Mutations in a nanobody designed against a Spirochaetota HMA domain-containing protein

The target was an HMA domain-containing protein from unclassified Spirochaetota, possibly a single domain of it: MGCKYRRERKEIKGHASSMVIIKFRDELDEEKFARVKGILASDPKVRDIHYRGKKISFQAGDGADLDFLVDVLEKNSFLIEE

The starting nanobody, numbered sequentially along the chain, was: QVQLQESGGGLVQPGGSLRLSCAASGRTISRSSVSWFRQAPGKEREFVAVARGRDGSTFYADSVQGRFTVSRDDAKNTVYLQMNSLKPEDTAVYYCAILGLNPVGELKRYWGQGTQVTVSS

Backbone model:
């Protein structure tokens, strides 16, 4: 009974994914993180969203629309540090 | 490494027009969003307009909607800002900018040097 060993595993397309870090002007807290995460997670190619201090990090699959995501973030007052 | 150079600024009377250019080198910008920002003396830099590369869509700040038009010429690796019905409050240094990842994965805006627009009687 080796059926479990034969179960097909879809290869994760990890090598098509890049780590992205955004540094904001202001510190993030749990409330702000939840809002930023909601915006970023609207793109299905965005995964593994974490924050610390002023930075948020995530994995972006090939074709993630980073320009659009930043537009939405800034329209919601999450401004990128220059 | 991408370099952006703005041009086309100058002195113009209220109600006049100017066309700014943002020429990119070192990288093809056809799939990239290119934004225009402006900064008046003593004020923070503010968003003006964006030309998205993937779908050709555009967005404008409320203060310029209907007066400014952003466009791109991918064959020349250049983005334009047509500014009509200019007002004294449009006086500022205008910058173009593009998003990119630096080697450690931080998302940054890369800025041009700026071009001065002065609207005065």
């Amino acid at each position: 009974m080796g059926c479990k060993y034969r179960r097909e595993r879809k290869e994760i397309k990890g090598h098509a994914s890049s780590m992205v870090i955004i540094k904001f002007r202001d510190e993030l807290d749990e409330e702000k993180f939840a809002r930023v995460k909601g915006i970023l997670a609207s793109d299905p190619k965005v995964r593994d969203i974490h924050y610390r201090g002023k930075k948020i990090s995530f994995q972006a699959g090939d074709g993630a629309d980073l320009d659009f995501l930043v537009d939405v973030l800034e329209k919601n007052s999450f401004l990128i540090e220059e | 490494q991408v370099q952006l150079q703005e041009s086309g600024g100058g002195l113009v009377q209220p109600g006049g027009s100017l066309r700014l250019s943002c020429a990119a080198s070192g990288r093809t910008i056809s799939r990239s969003s290119v934004s225009w920002f402006r900064q008046a003396p003593g004020k923070e830099r503010e968003f003006v307009a964006v030309a998205r590369g993937r779908d050709g869509s555009t967005f404008y700040a409320d203060s310029v909607q209907g007066r400014f038009t952003v466009s791109r010429d991918d064959a020349k690796n250049t983005v334009y800002l047509q500014m009509n019905s200019l007002k004294p409050e449009d006086t500022a240094v205008y910058y173009c900018a593009i998003l990119g990842l630096n080697p450690v994965g931080e998302l940054k805006r890369y800025w041009g040097q700026g071009t001065q627009v002065t609207v005065s009687s």

All structures and effects on binding were computed, not measured.

Variant 1. Modelling placed L99D/G105A far below the parent sequence. No reliable complex was obtained. In the parent, CDR3 residue Leu99 rested against Asp67 and Val70 of a target helix, while Gly105 formed a backbone hydrogen bond with Ile21 of a target strand. Aspartate at 99 would put negative charge beside an acid and a nonpolar side chain, a plausible cause, although the alanine may have contributed.

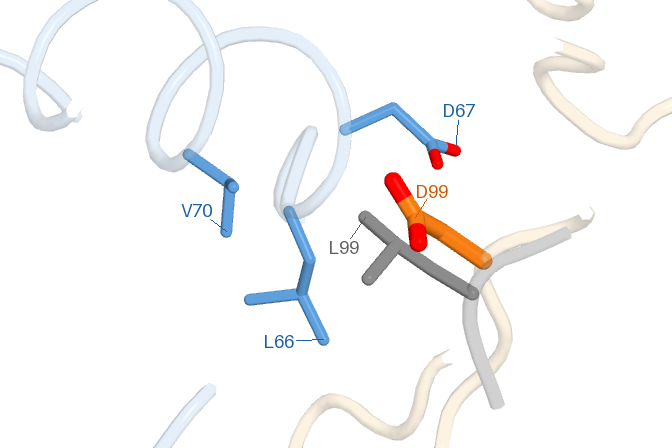
L99D overlaid on the parent pose near target Leu66, Asp67 and Val70, with the old side chain gray, the new one orange and target residues blue. Only one of the repeated predictions is pictured each time, with dashes for its possible hydrogen bonds; a bond that most other predictions lack is treated as absent in the text.

Variant 2. S32R/L107I was predicted to come out ahead of the parent sequence. In CDR3, Ile107 kept the leucine's backbone hydrogen bond to target Ile21 and its packing on Ile22, and added Val20 and Val70. Isoleucine favors extended backbones and may have suited this nonpolar patch between strand and helix. In CDR1, Arg32 grazed target Asp67, where serine had no stable contact. Binder Leu101 lost its packing on target Val20, and binder Glu106 its salt bridge to target Lys55. Both mutations were carried forward.

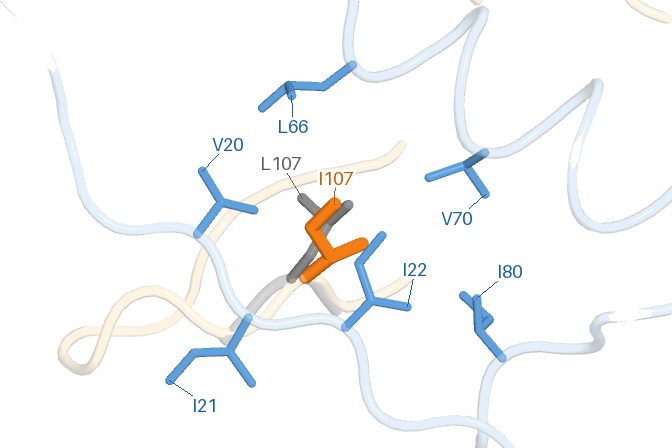
L107I with target Val20, Ile21, Ile22, Leu66, Val70 and Ile80.

Variant 3. After R54Y/L99I, the binder was expected to bind more loosely. Arg54 in CDR2, though close to the like-charged target Lys45, had formed a salt bridge with Asp65 and a hydrogen bond to the Gly63 backbone in a target loop. Tyrosine made no lasting contact. Ile99 retained target Val70 but lost Asp67, and the pose shifted. Either loss could have mattered, and the parent was kept.

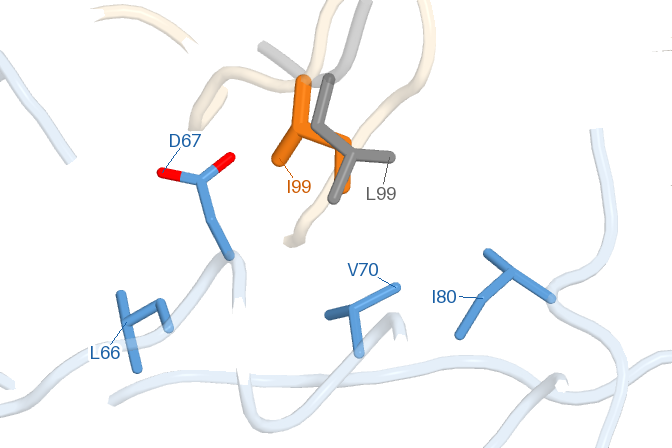
L99I with target Leu66, Asp67, Val70 and Ile80.

Variant 4. L101V/I107F ranked far below the parent sequence in the predictions. Val101 lost the leucine's marginal contact with target Val20. Phe107 touched target Val20 and Leu66 but gave up Ile22, Val70 and the backbone bond to Ile21, suggesting that the ring fitted poorly beside the strand. The binder moved, and new contacts from its Ser35, Phe37 and Phe47 to the target helix did not compensate.

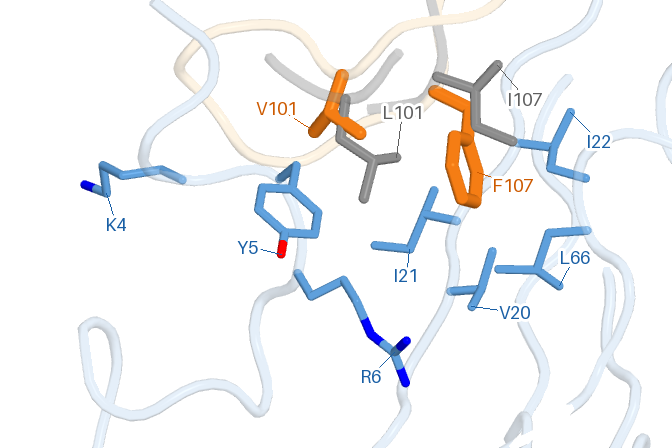
I107F and L101V with target residues including Val20, Ile21, Ile22 and Leu66.

Variant 5. If tested, E106L/I107W would be expected to fall far behind the parent sequence. The prediction yielded no dependable pose. Glu106 had lain against target Ile21, and Ile107 against Val20, Ile22 and Val70. Tryptophan was probably too bulky for that site, though the effect of removing the neighboring glutamate could not be separated.

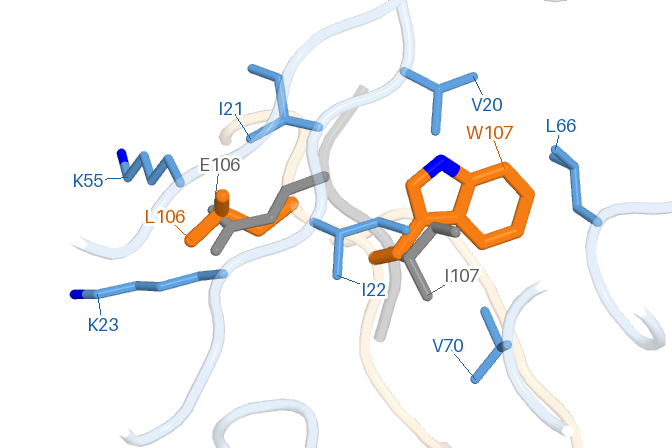
I107W and E106L overlaid on the parent pose, with target residues including Val20, Ile21, Ile22 and Lys55.

Variant 6. With G105Y/E106L, predicted binding was much weaker. Tyr105 preserved the backbone bond to target Ile21 and added packing on Met19 and Ile21, while Leu106 touched Ile21 as glutamate had. The pose shifted, bringing binder Ser35 and Phe47 to target Asp71, and binder Phe59 to target Phe68. The local contacts did not explain the decline, and extra nonpolar contact along the strand was evidently no guarantee of improvement.

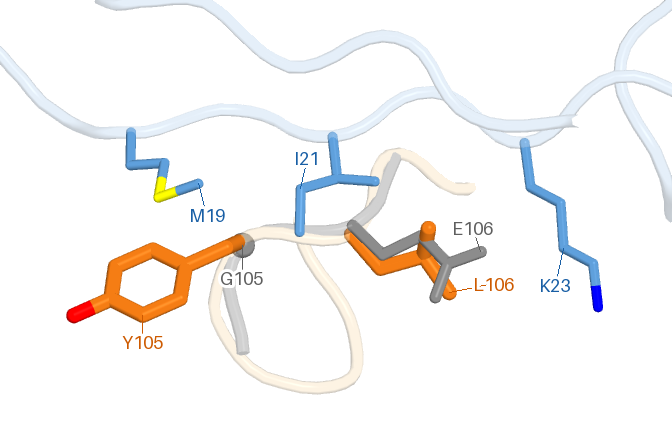
G105Y and E106L with target Met19, Ile21 and Lys23.

Variant 7. Modelling put R54N/G105Y far beneath the parent sequence. Neutral, shorter Asn54 hydrogen-bonded to target Asp65 but lacked the arginine's salt bridge and its bond to the Gly63 backbone. Tyr105 retained only the backbone bond to target Ile21. The binder again moved, its Arg109 pairing with target Asp71. Both the lost charge and the tyrosine shared with variant 6 were possible causes.

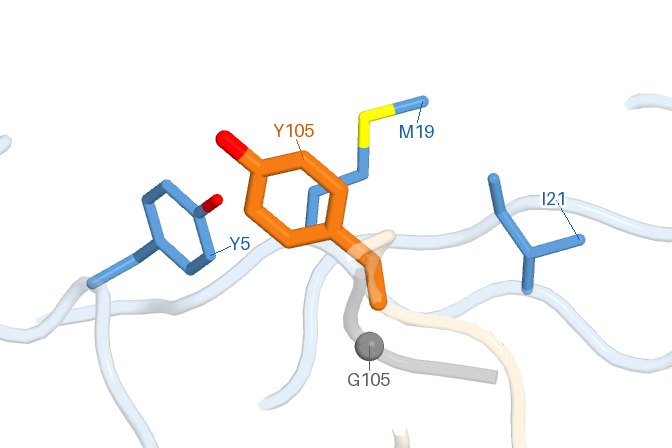
G105Y with target Tyr5, Met19 and Ile21.

Variant 8. G105P/I107P was expected to trail the parent sequence by a wide margin. No credible binding arrangement emerged. Both original residues had formed backbone hydrogen bonds with target Ile21. Proline has no amide hydrogen to donate and restricts the backbone, so two prolines probably prevented CDR3 from pairing with the target strand.

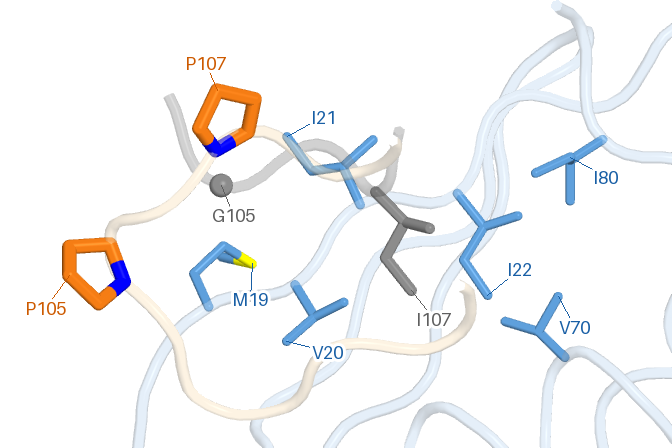
I107P and G105P overlaid on the parent pose, with target residues including Met19, Val20, Ile21 and Ile22.

Variant 9. After R32I/G105L, the binder was predicted to hold the target less tightly. Ile32 brushed target Asp67, as arginine had. Leu105 kept the backbone bond to target Ile21 and gained packing on Met19, and binder Glu106 recovered its salt bridge with target Lys55. These contacts did not account for the result, although removing a positive charge near Asp67 may have played a part.

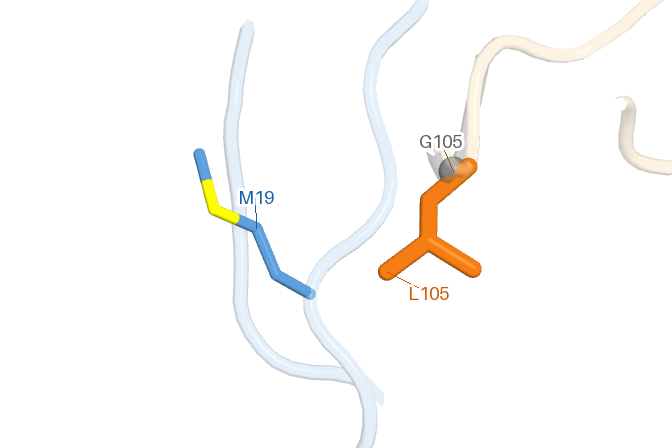
G105L with target Met19.

Variant 10. The predictions placed I98M/N102D above the parent sequence. Neither CDR3 position contacted the target consistently before or after mutation, so any benefit was presumably indirect, perhaps through loop conformation. Binder Glu106 regained the salt bridge to target Lys55, whereas binder Arg54, Leu99 and Ile107 lost contacts with target Gly63, Asp67 and Val70, respectively. These exchanges offered no clear explanation. Both mutations entered the parent sequence.

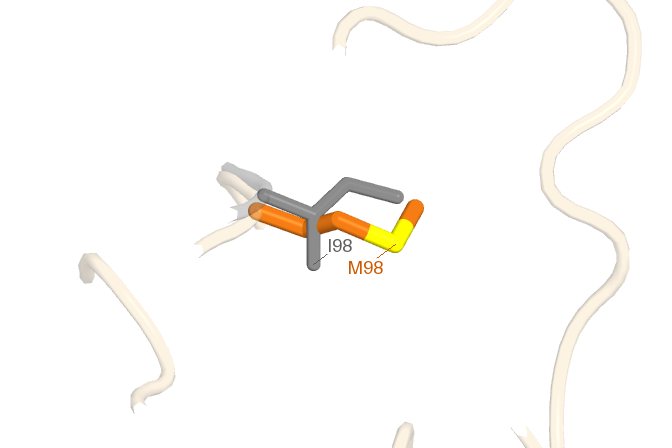
I98M, with no target residue near enough to be drawn.

Variant 11. R32S/L99F would be expected to come out behind the parent sequence. In this parent, Arg32 formed a salt bridge with target Asp67, which serine barely reached. Phe99 kept target Val70 and added Ile80, and binder Ile107 regained Val70. However, binder Arg109 lost target Ile80, and binder Phe59 lost target Lys75. The larger ring may simply have redistributed packing while a useful charge pair disappeared.

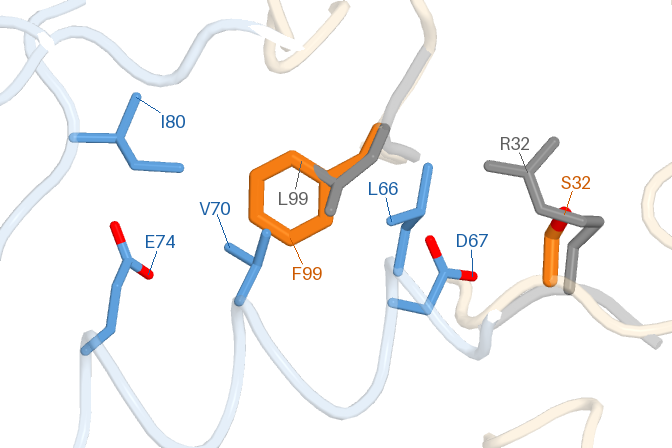
L99F and R32S with target Leu66, Asp67, Val70, Glu74 and Ile80.

Variant 12. Following R54K/G105F, modelled binding was far looser. Lys54 still lay against target Asp65 but, despite its charge, did not reproduce the arginine's salt bridge. Phe105 kept the backbone bond to target Ile21 without adding packing. Binder Arg52 and Arg109 gained salt bridges to target Asp65 and Asp71, and binder Leu99 regained target Asp67. Arginine's broader hydrogen-bonding group may have mattered at 54, or an aromatic ring may have been unsuitable at 105.

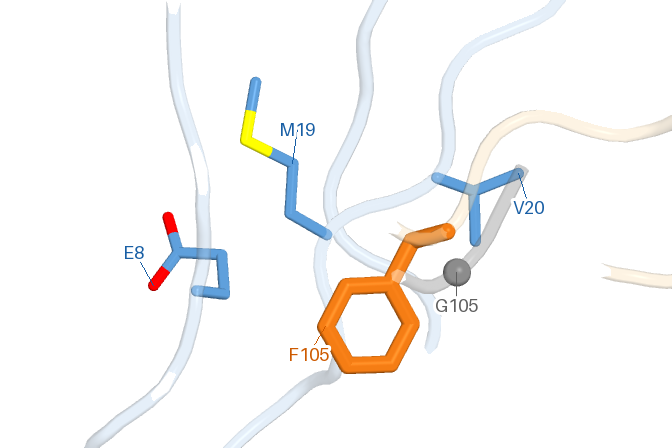
G105F with target Glu8, Met19 and Val20.

Variant 13. Modelling placed F59R/V104I far above the parent sequence. In CDR2, Phe59 had packed against target Lys75. Arginine preserved that contact and added a salt bridge to Asp71, matching the acidic face of the helix. Binder Arg54 also gained hydrogen bonds to the backbone of target Gly63 and Ala64. Ile104 in CDR3, like valine, only skimmed target Ile21. Arg59 was thus the likelier contributor, though it was not tested alone. Both mutations were retained.

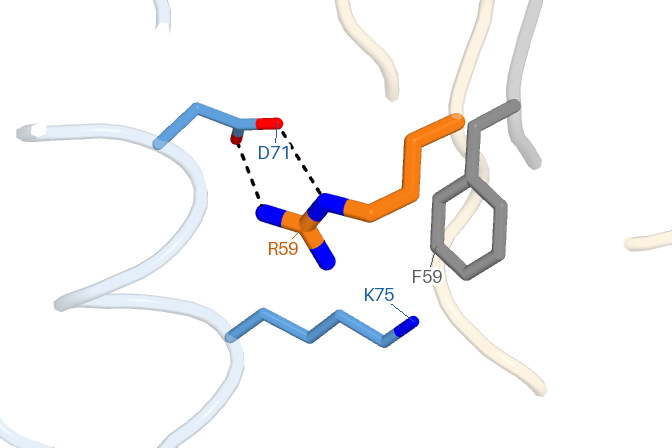
F59R with target Asp71 and Lys75.

Variant 14. If tested, R32Y/R59F should, by prediction, fall well behind the parent sequence. Tyr32 scarcely touched target Asp67 and Phe59 kept only the packing on target Lys75, so the arginines' salt bridges to Asp67 and Asp71 both vanished. The pose shifted, and binder Ser33 lost its backbone hydrogen bond to target Asp67. New contacts from binder Arg54 to target Asp65 and binder Leu99 to target Asp67 apparently could not replace two charge pairs with the helix.

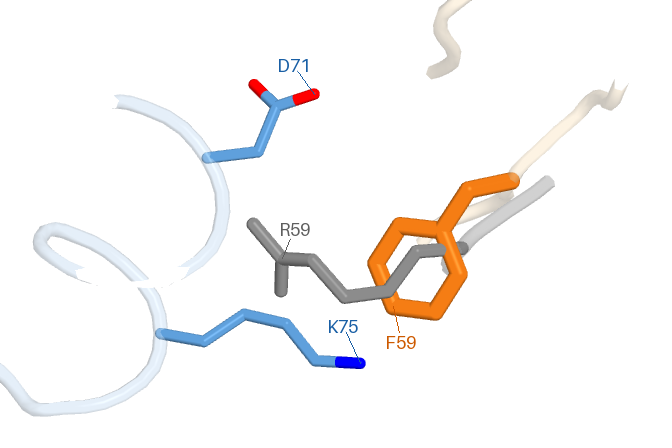
R59F with target Asp71 and Lys75.

Variant 15. After G105N/I107S, the binder was expected to bind much more weakly. The complex could not be modelled with confidence. Both positions had bonded to the backbone of target Ile21, and Ile107 had covered Val20 and Ile22. Small, polar serine would leave that nonpolar surface poorly covered, which may have destabilized the strand pairing. The asparagine's role was unresolved.

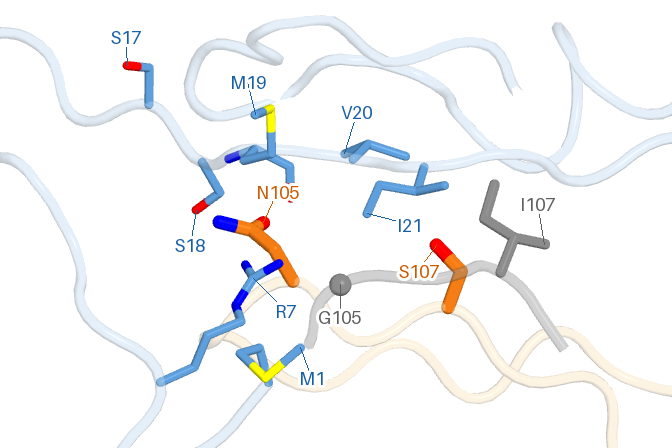
I107S and G105N overlaid on the parent pose, with target residues including Met19, Val20 and Ile21.

Variant 16. L101V/G105T was computed to rank far below the parent sequence. Val101 lost the leucine's light contacts with target Val20 and Leu66. Thr105 maintained the backbone bond to target Ile21 and also packed on it, while binder Leu99 regained target Asp67. Such small changes hardly explained the size of the drop, but L101V had also featured in variant 4, so the leucine may have helped shape CDR3.

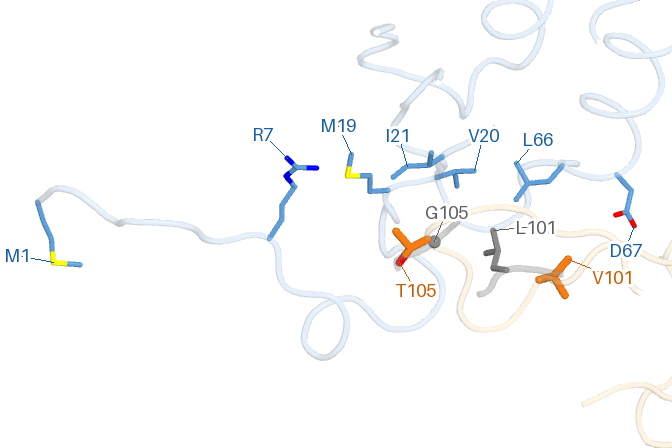
G105T and L101V with target residues including Met19, Val20, Ile21 and Leu66.

Variant 17. R52Y/I107F was predicted to come out far behind the parent sequence. Arg52 in CDR2 had packed on target Phe68 and formed a salt bridge with Asp71, whereas tyrosine merely rested on Asp71. Phe107 kept the backbone bond to target Ile21 but exchanged Val20 and Ile22 for Leu66, Asp67 and Val70 on the helix. In the shifted pose, binder Arg32 lost its salt bridge, and binder Arg54 traded its bonds to the target backbone for Asp65 and Phe68. As in variant 4, phenylalanine at 107 accompanied a displaced binder, suggesting a poor fit.

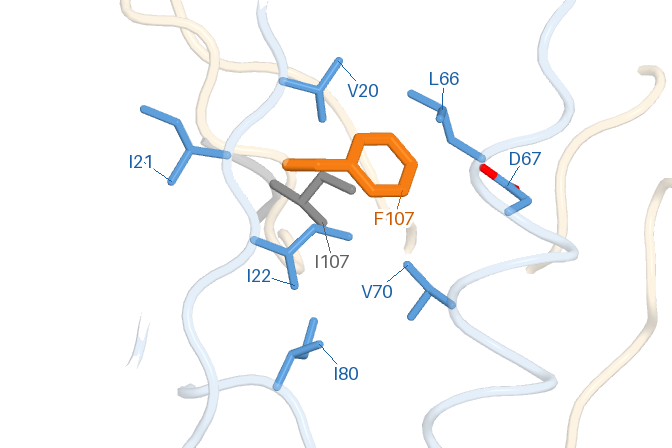
I107F with target residues including Val20, Ile22, Leu66, Asp67 and Val70.

Variant 18. With R59F/I104Y, predicted binding was considerably looser. Phe59 held neither target Asp71 nor Lys75, and Tyr104 remained marginal at target Ile21. Binder Arg52 lost target Phe68, and binder Arg54 lost its bond to the target Ala64 backbone. Together with variants 13 and 14, this suggested that Arg59 helped anchor CDR2.

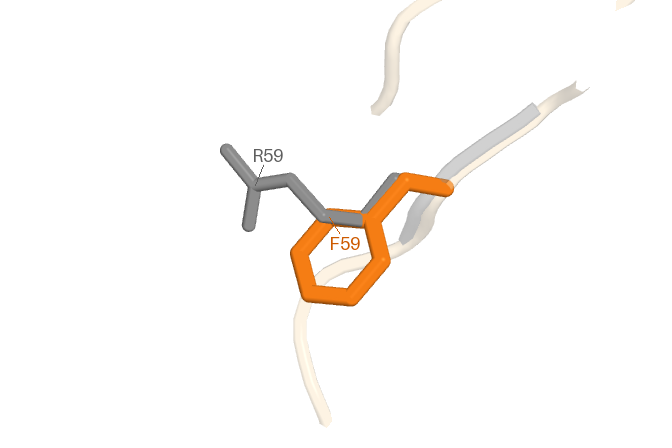
R59F with the old binder overlaid on the new pose and no target residue close enough to be drawn.

Variant 19. Modelling placed I104Q/G105Q about level with the parent sequence. Gln104 only grazed target Ile21, like isoleucine. Gln105 kept the backbone bond to target Ile21 and added a hydrogen bond to the Met19 backbone. Glycine was therefore apparently not essential at 105, where a flexible polar side chain could find a partner along the strand. The parent was kept.

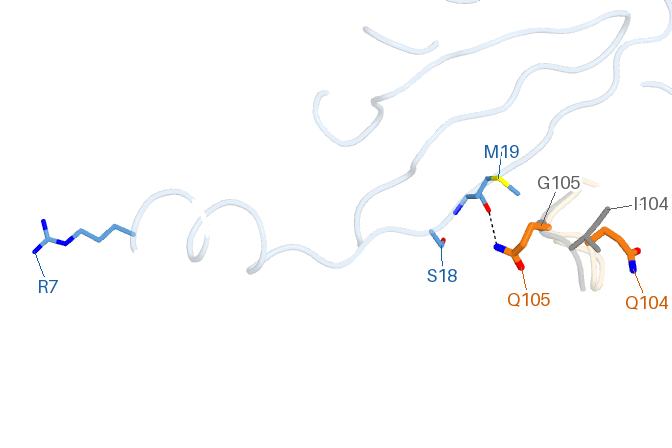
G105Q and I104Q with target Arg7, Ser18 and Met19.

The best design was variant 13, carrying S32R/F59R/I98M/N102D/V104I/L107I. It was predicted to bind far better than the starting nanobody, with a confidently modelled interface, and its sequence was: QVQLQESGGGLVQPGGSLRLSCAASGRTISRRSVSWFRQAPGKEREFVAVARGRDGSTRYADSVQGRFTVSRDDAKNTVYLQMNSLKPEDTAVYYCAMLGLDPIGEIKRYWGQGTQVTVSS

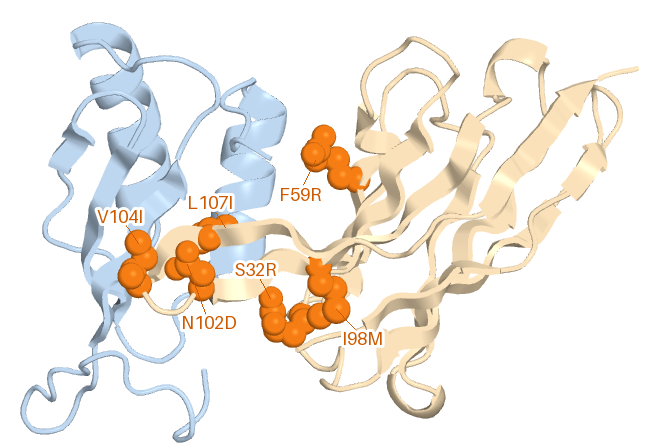
The whole final complex, with the target pale blue, the binder pale orange and side chains differing from the start as orange spheres.

Because mutations were made in pairs, individual preferences remained inferences. The predictions favored arginines facing the target's acidic helix and adjoining loop: binder Arg32 at Asp67, Arg52 and Arg59 at Asp71, Arg54 at the Gly63–Asp65 loop, and Arg109 at Glu74 and Glu82. Binder Glu44 and Glu106 complemented target Arg25 and Lys55, while binder Ser33 and Trp111 hydrogen-bonded to target Asp67 and Glu82. Positions 33, 44, 109 and 111 were never varied.

The predictions also favored a CDR3 backbone paired with target Ile21 through binder positions 105 and 107, with isoleucine at 107 covering target Val20 and Ile22, leucine at 99 against target Val70, and leucine retained at 101. Glycine or glutamine was acceptable at 105, and glutamine could stand in for isoleucine at 104. They disfavored variants that replaced the arginines at 32, 52, 54 or 59, placed an acid at 99, put aromatic or proline residues at 105 or 107, or reduced 107 to a small polar side chain.